The target was the protein from Alphaproteobacteria annotated as RNA signal recognition particle 4.5S RNA.

Target sequence: MAYTQIMAAAVPTANKDAYLAHAKAAAALFRKHGALSVVENWGNEVPDGEMTSFPLAVKCQPDETVVIGWISWPDKATHDKAWEVMMPEMHKMGEMPFDGKRMIFGTFDVILEA

Starting minibinder sequence: DRYYEPRARRKGNRIYLRVFRKKDNELVAEVVYEEKGGEFRRIKEEIAPELTKERVRDLLRYGIIEHN

Predicted structure:
Amino acid sequence: MAYTQIMAAAVPTANKDAYLAHAKAAAALFRKHGALSVVENWGNEVPDGEMTSFPLAVKCQPDETVVIGWISWPDKATHDKAWEVMMPEMHKMGEMPFDGKRMIFGTFDVILEA
Amino acid sequence: DRYYEPRARRKGNRIYLRVFRKKDNELVAEVVYEEKGGEFRRIKEEIAPELTKERVRDLLRYGIIEHN
């Protein structure tokens, strides 16, 4: 069953280039360990919301941009095996150019692909 | 995380990934990797009964790296 890993974060808008560099390095690791694709998105028109929203979910500040990324895996087993190997490599890459404490993430079964 | 704090430390060719319980700062998980020839190998994995391997993986996925 196809499997999706998703993250969202608030990235200082001034750090876009550093974020992209970090994302490229991370994407290479994901692809090396069996990810089918990696997509990173830089917020464009993201509503502020009232009850909830992407900005509220990651506690986005006025000088920050919401980002959302997803990784397609062929199945959960491939995702799990990859992360066991990649965890030290991710830590070796160093600090993220954004506040990781506000990042949200999860993994999902794909239930529709059209 | 509300209850657990992940910490990471690199010492030489080893990376120590640790989870501390916030209420009493007790070490409740430790996973250690050793880098040899550009590749990492897990040399220790100890997880307290209150945590699962999956929960520890999620806690450590984006942890903070410290140098000792």

All structures and binding outcomes described here were predicted from models of the interface, and none was measured.

The first candidate carried the binder mutations Leu17→His + Phe40→Ile. Leu17, on the second strand, had rested against target Met87 and His91, and Phe40, on the fourth, against target Pro88, Glu89 and Lys92. Predicted binding was weaker, so the starting design remained the parent, the best design so far. The candidate could not be placed reliably on the target. A polar ring at position 17 or a smaller side chain at 40 may have cost hydrophobic contact.

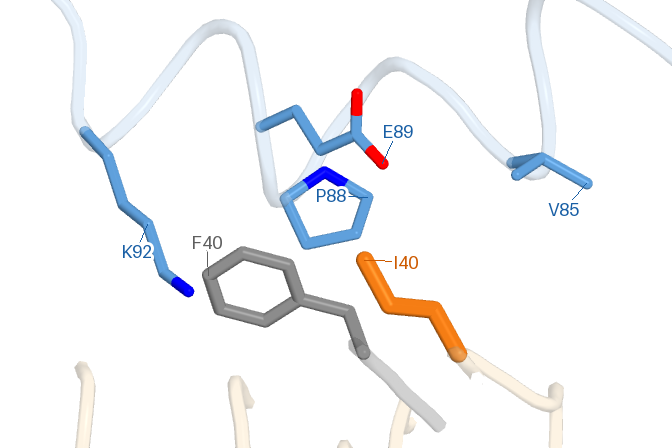
Phe40→Ile is shown with the old side chain in gray, the new one in orange, and target Val85, Pro88, Glu89 and Lys92 in blue. Only one of the repeated predictions is pictured each time, with dashes for its possible hydrogen bonds; the text counts only contacts that most of the models share.

Glu35→Arg + Asp58→Gln replaced two acids. Glu35, on the third strand, had formed a salt bridge with target Lys92, while Asp58, in the helix, had only grazed target Phe105. Expected affinity was about the same, and the parent was kept. Arginine might have repelled the lysine, but the binding geometry was too uncertain to explain why no penalty appeared.

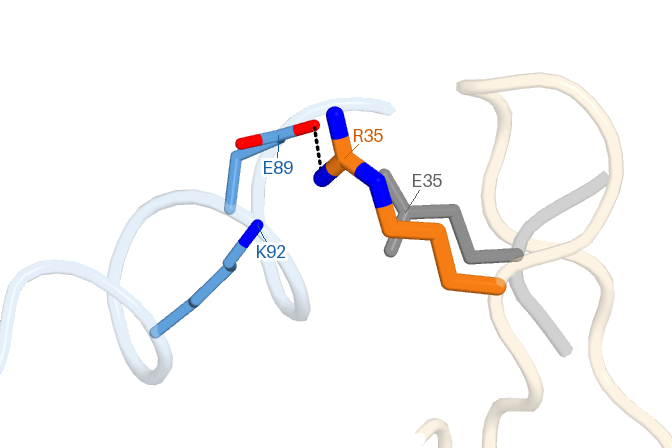
Glu35→Arg is shown beside target Glu89 and Lys92.

Tyr62→Lys removed from the helix an aromatic ring that had lain against target Met103 and Phe105. The mutation was expected to enhance affinity, and this candidate became the parent. Lys62 only brushed Phe105, but the whole binder shifted. Its Ile15, Arg42 and Arg61 gained packing with target His91, Glu84 and Phe105, respectively, while its Leu17, Leu60 and Ile65 lost contacts with His91. The benefit probably came from this repositioning more than from the lysine's own contacts.

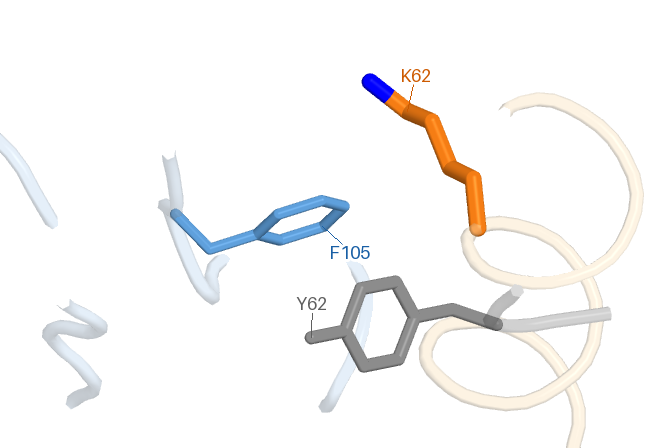
Tyr62→Lys is shown near target Phe105, with the old binder superimposed on the new pose.

Next came Tyr33→Lys + Glu66→Tyr. Tyr33, on the third strand, had hydrogen-bonded to the backbone of target Glu84 and leaned on Pro88, while Glu66, in the helix, had touched target Lys101. Predicted binding was far weaker, and the pair was dropped. No dependable model of the complex emerged. Losing the ring and hydroxyl of Tyr33 was a plausible cause, although the mutation at position 66 could also have been responsible.

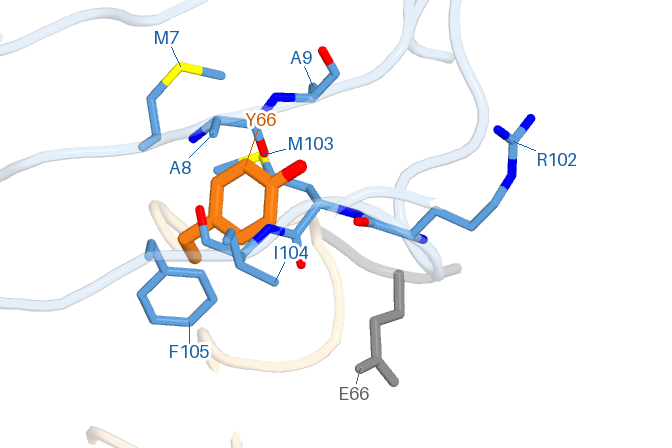
Glu66→Tyr is overlaid on the earlier design's pose, near target Met7 to Ala9 and Arg102 to Phe105.

Ile65→Tyr altered a residue near the end of the helix that had contacted target Met96, Gly100, Met103 and Phe105. Stronger predicted binding made this candidate the new parent. Tyr65 kept the contacts with Met96, Gly100 and Met103. Elsewhere, binder Leu17 regained its contact with target His91, and binder Leu60 its backbone hydrogen bond to the same histidine. The broad ring may have fitted the flexible methionines of the target's loop better than isoleucine had.

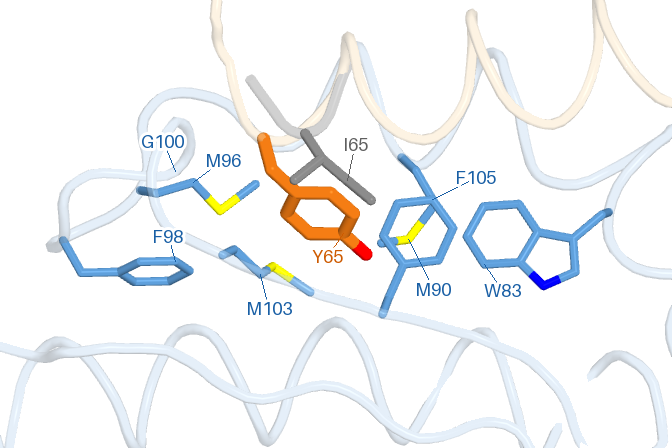
Ile65→Tyr is shown among target Trp83, Met90, Met96, Phe98, Gly100, Met103 and Phe105.

One helical turn earlier, Arg61→Ser shortened a side chain that had stretched along target Trp83 and Phe105. This was expected to reduce affinity greatly, and the parent stood. The new contacts could not be modeled with confidence. Arginine offers a long hydrocarbon stem as well as a charge, and serine was probably too small and polar to cover these aromatic rings.

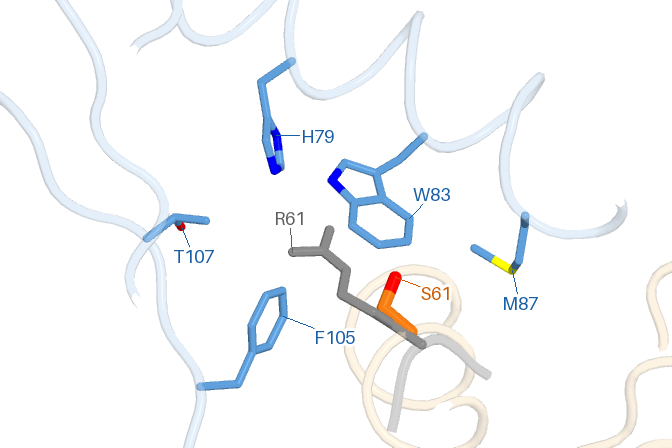
Arg61→Ser is shown with target His79, Trp83, Met87, Phe105 and Thr107.

Glu54→Asp trimmed one methylene group from an acid early in the helix that had paired with target Lys76. Predicted binding was stronger, and the mutation was carried forward. Asp54 preserved the salt bridge, despite lying near the like charge of target Asp80, and binder Arg57 gained packing against target Asp80 and Trp83. The shorter acid may have let this part of the helix settle more closely.

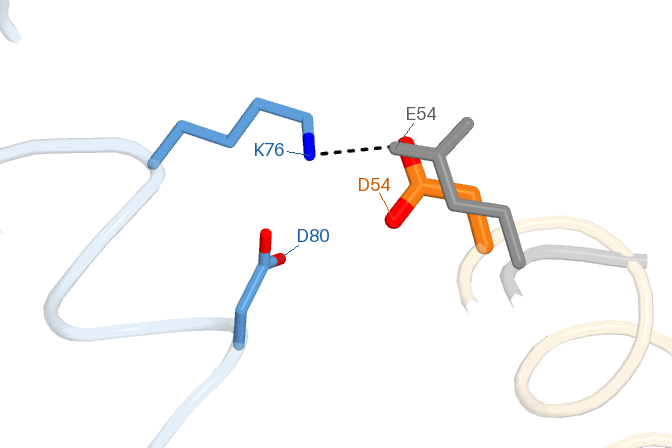
Glu54→Asp is shown beside target Lys76 and Asp80.

Gly63→Ala added a methyl group at a helix position that had made only glancing contact with target His91. Expected affinity hardly moved, so the parent kept its glycine. Ala63 had no persistent partner on the target, and contacts elsewhere were both gained and lost. Alanine generally suits helices better than glycine, but that brought no evident advantage here.

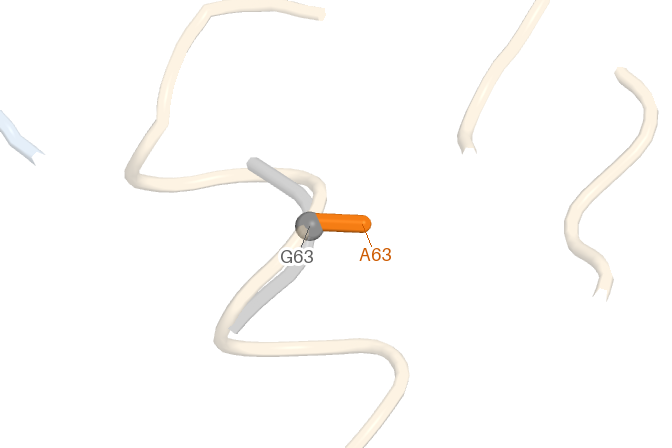
Gly63→Ala is shown with no target residue near enough to draw.

On the fourth strand, Glu39→Thr removed a negative charge that had sat near target Glu89. Predicted binding was essentially unchanged, and the mutation was not retained. Thr39 made no lasting contact with the target. Any repulsion between the two glutamates had probably been mild, perhaps because water screened it.

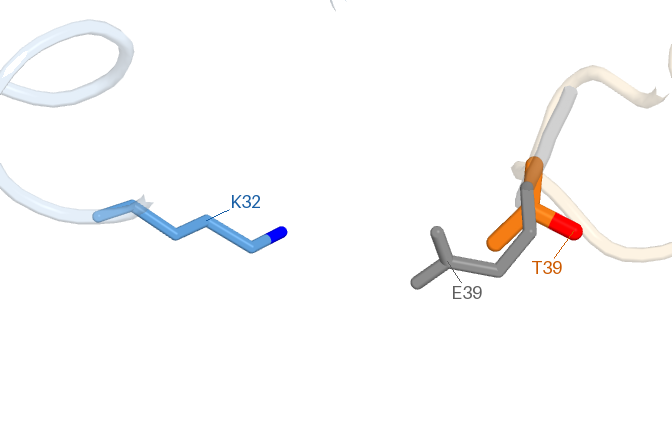
Glu39→Thr is shown with target Lys32.

At the next position, Phe40→Arg replaced the ring that had covered target Pro88, Glu89 and Lys92. The exchange was expected to reduce affinity and was set aside. Arg40 still touched Pro88 and formed a salt bridge with Glu89, but it also brought a positive charge close to Lys92. On this patch of mixed charge, the new ion pair apparently did not repay the repulsion and the loss of the aromatic ring.

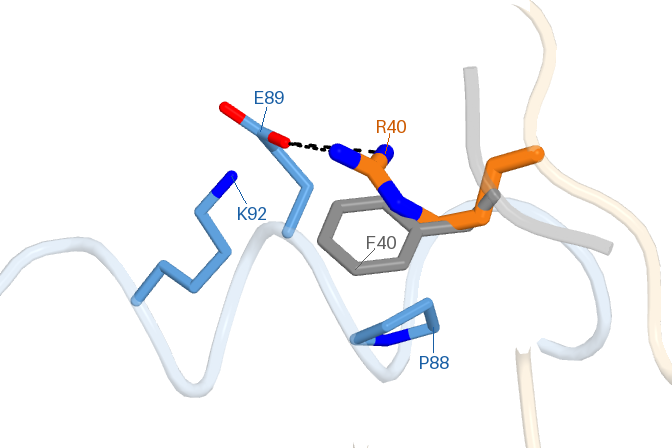
Phe40→Arg is shown against target Pro88, Glu89 and Lys92.

Arg57→Val changed a helix residue that had lain against target Asp80 and Trp83 and formed a salt bridge with that aspartate, close to the like charge of target Lys76. Predicted binding was much weaker, so the arginine stayed. Val57 scarcely reached target Trp83 and Met87, and the backbone hydrogen bond from binder Leu60 to target His91 disappeared. A salt bridge gained between binder Lys53 and target Glu84 seemingly could not make up for the lost reach and charge.

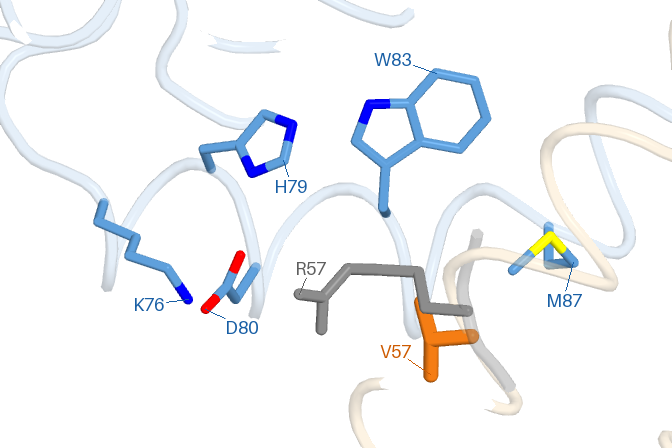
Arg57→Val is shown with target Lys76, His79, Asp80, Trp83 and Met87.

Ile15→Leu + Arg61→Ile combined mutations in the second strand and the helix. Ile15 had touched target Pro88, while Arg61 had hydrogen-bonded to target His79 and lain along Trp83 and Phe105. Together they were expected to enhance affinity, and both entered the parent. Leu15 reached target His91 as well as Pro88, and Ile61 nestled against target Trp83, Met87 and Phe105. Better nonpolar packing may have outweighed the loss of the hydrogen bond and of a salt bridge from binder Arg42 to target Glu84, but neither mutation could be credited alone.

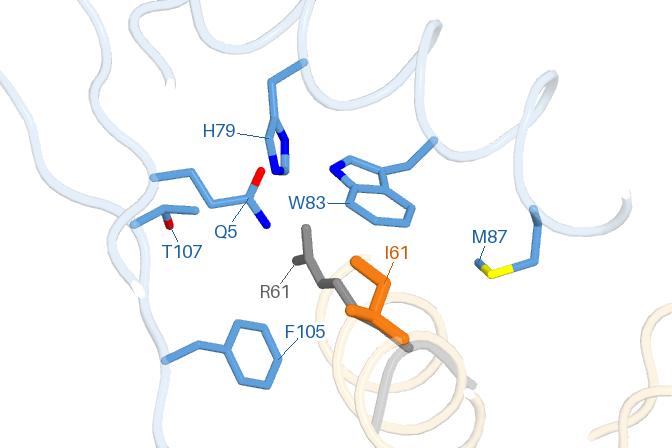
Arg61→Ile is shown among target Gln5, His79, Trp83, Met87, Phe105 and Thr107.

Ile61→Met then substituted an unbranched side chain for the isoleucine on target Trp83, Met87 and Phe105. Predicted binding weakened, and Ile61 was retained. Methionine touched the same residues, so its contacts did not explain the difference. Its greater flexibility may have made it more costly to hold in place.

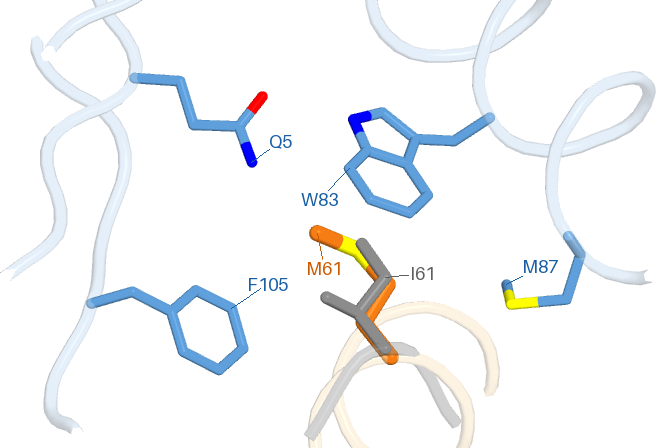
Ile61→Met is shown with target Gln5, Trp83, Met87 and Phe105.

Arg10→Val altered a residue on the first strand that had no consistent target contact in this parent. Predicted binding stayed about level, and the parent was unchanged. Valine found no partner either, which suggested that the position now contributed little to the interface.

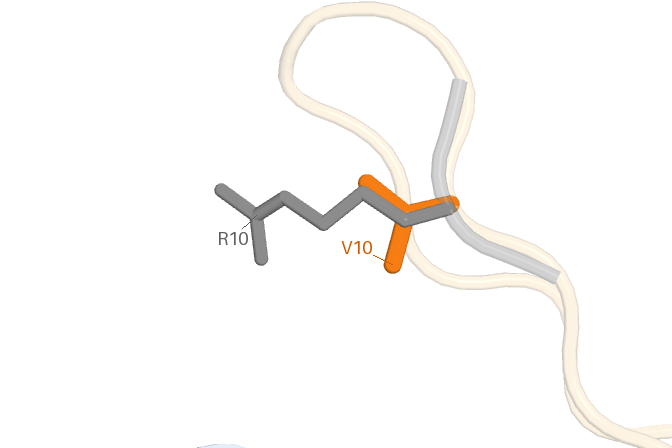
Arg10→Val is shown with no target residue within drawing range.

Arg57→Gln put a neutral amide in place of the arginine that had bridged to target Asp80 and also touched His79 and Trp83. It was expected to reduce affinity and was not adopted. Gln57 hydrogen-bonded to Asp80 and stayed against Trp83, but the salt bridge was gone. Taken with the larger penalty for valine, this suggested that a long polar side chain did part of the job and that positive charge added to it.

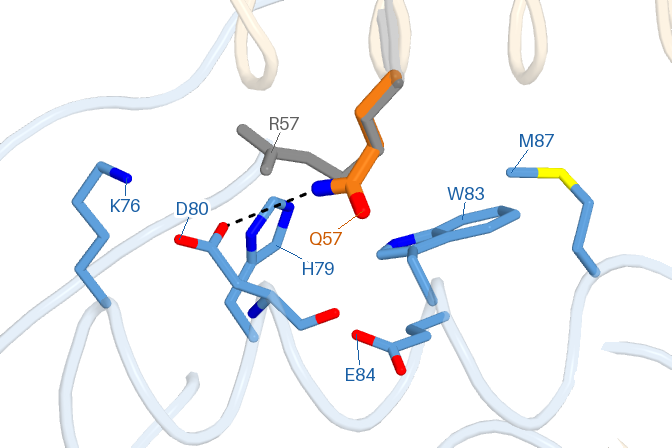
Arg57→Gln is shown with target Lys76, His79, Asp80, Trp83, Glu84 and Met87.

Arg42→Gln made the same exchange on the fourth strand, where the arginine had rested against target Glu84. There was little change in expected affinity, and the parent was kept. Gln42 maintained that contact, and binder Lys53 gained a salt bridge to the same glutamate. Because Arg42 had formed no salt bridge in this parent, its charge was probably dispensable.

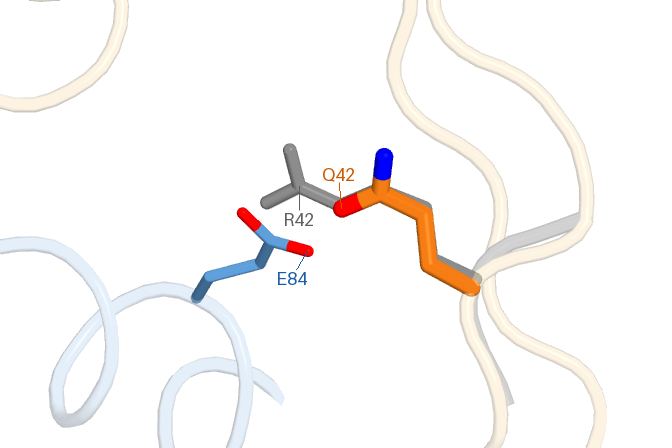
Arg42→Gln is shown beside target Glu84.

In Ala8→Gln + Asp58→Ser, both original residues had made only faint contacts, Ala8 from the first strand to target His91 and Asp58 from the helix to target Phe105. Predicted binding was stronger, and the candidate became the parent. Gln8 lay against His91, whereas Ser58 still only skimmed Phe105. Binder His67 also reached His91, and binder Lys62 gained a hydrogen bond to the backbone of target Gly100, although binder Arg57 lost some packing. Fuller contact around the target histidine may have helped, but an indirect effect of Ser58 could not be excluded.

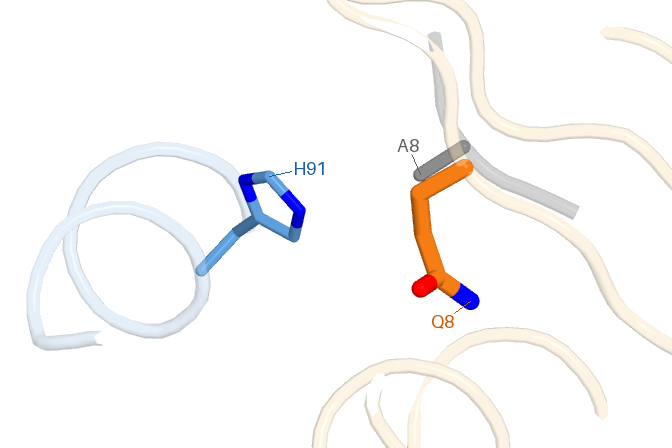
Ala8→Gln is shown beside target His91.

Tyr33→Leu + Ile61→Thr changed the third strand and the helix together. Tyr33 had hydrogen-bonded to the backbone of target Glu84 and contacted Met87 and Pro88, while Ile61 had sat against target Trp83 and Phe105. The pair was expected to reduce affinity sharply and was discarded. Leu33 touched Glu84 and Pro88 but had no hydroxyl for the hydrogen bond. Thr61 hydrogen-bonded to Trp83 and touched Met87 and Phe105, while binder Leu17 and Leu60 lost contact with Met87. The missing tyrosine, a polar group in a hydrophobic patch, or both could have accounted for the decline.

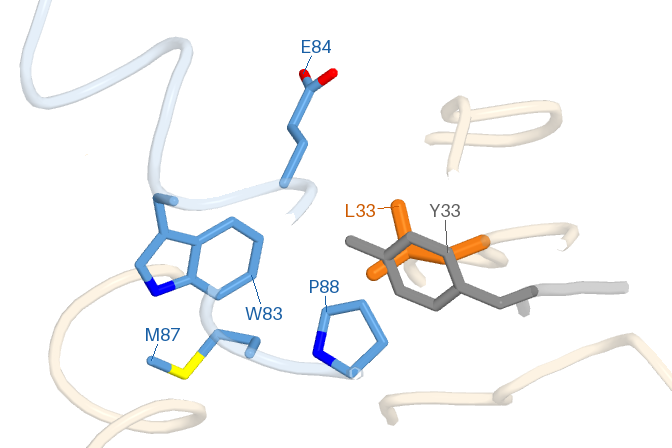
Tyr33→Leu is shown with target Trp83, Glu84, Met87 and Pro88.

The best design overall carried Ala8→Gln + Ile15→Leu + Glu54→Asp + Asp58→Ser + Arg61→Ile + Tyr62→Lys + Ile65→Tyr. Its interface was modeled with confidence, and its predicted binding was far stronger than that of the starting design.

Final minibinder sequence: DRYYEPRQRRKGNRLYLRVFRKKDNELVAEVVYEEKGGEFRRIKEEIAPELTKDRVRSLLIKGIYEHN

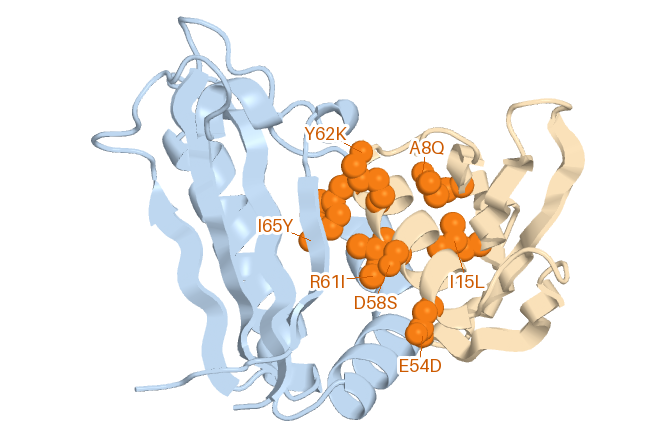
The final complex is shown with the target in pale blue, the binder in pale orange, and side chains that differ from the start as orange spheres.

The predictions favored a binder whose helix covered the target's hydrophobic surface at Trp83, Met87, Met90, Met96, Met103 and Phe105. Binder Leu60, Ile61, Ile64 and Tyr65 supplied most of this cover, with a branched nonpolar side chain preferred at 61 and a large aromatic one at 65. At binder position 62, lysine did better than tyrosine and ultimately hydrogen-bonded to the backbone of target Gly100 and Lys101. Earlier in the helix, the favored charges were a short acid at 54 for target Lys76 and arginine at 57 for target Asp80.

On the binder's strands, the favored arrangement placed Gln8 and Leu15 against target His91, Leu17 against target Met87, and the rings of Tyr33 and Phe40 on target Pro88, with the tyrosine also bonded to the target backbone. The mutations tried at binder positions 10, 39, 42 and 63 made little difference. The predictions argued against giving up the length or charge of Arg57, placing arginine at 40, or using a small polar residue or methionine at 61. They also disfavored replacing Tyr33 or Leu17, although that evidence came only from paired mutations.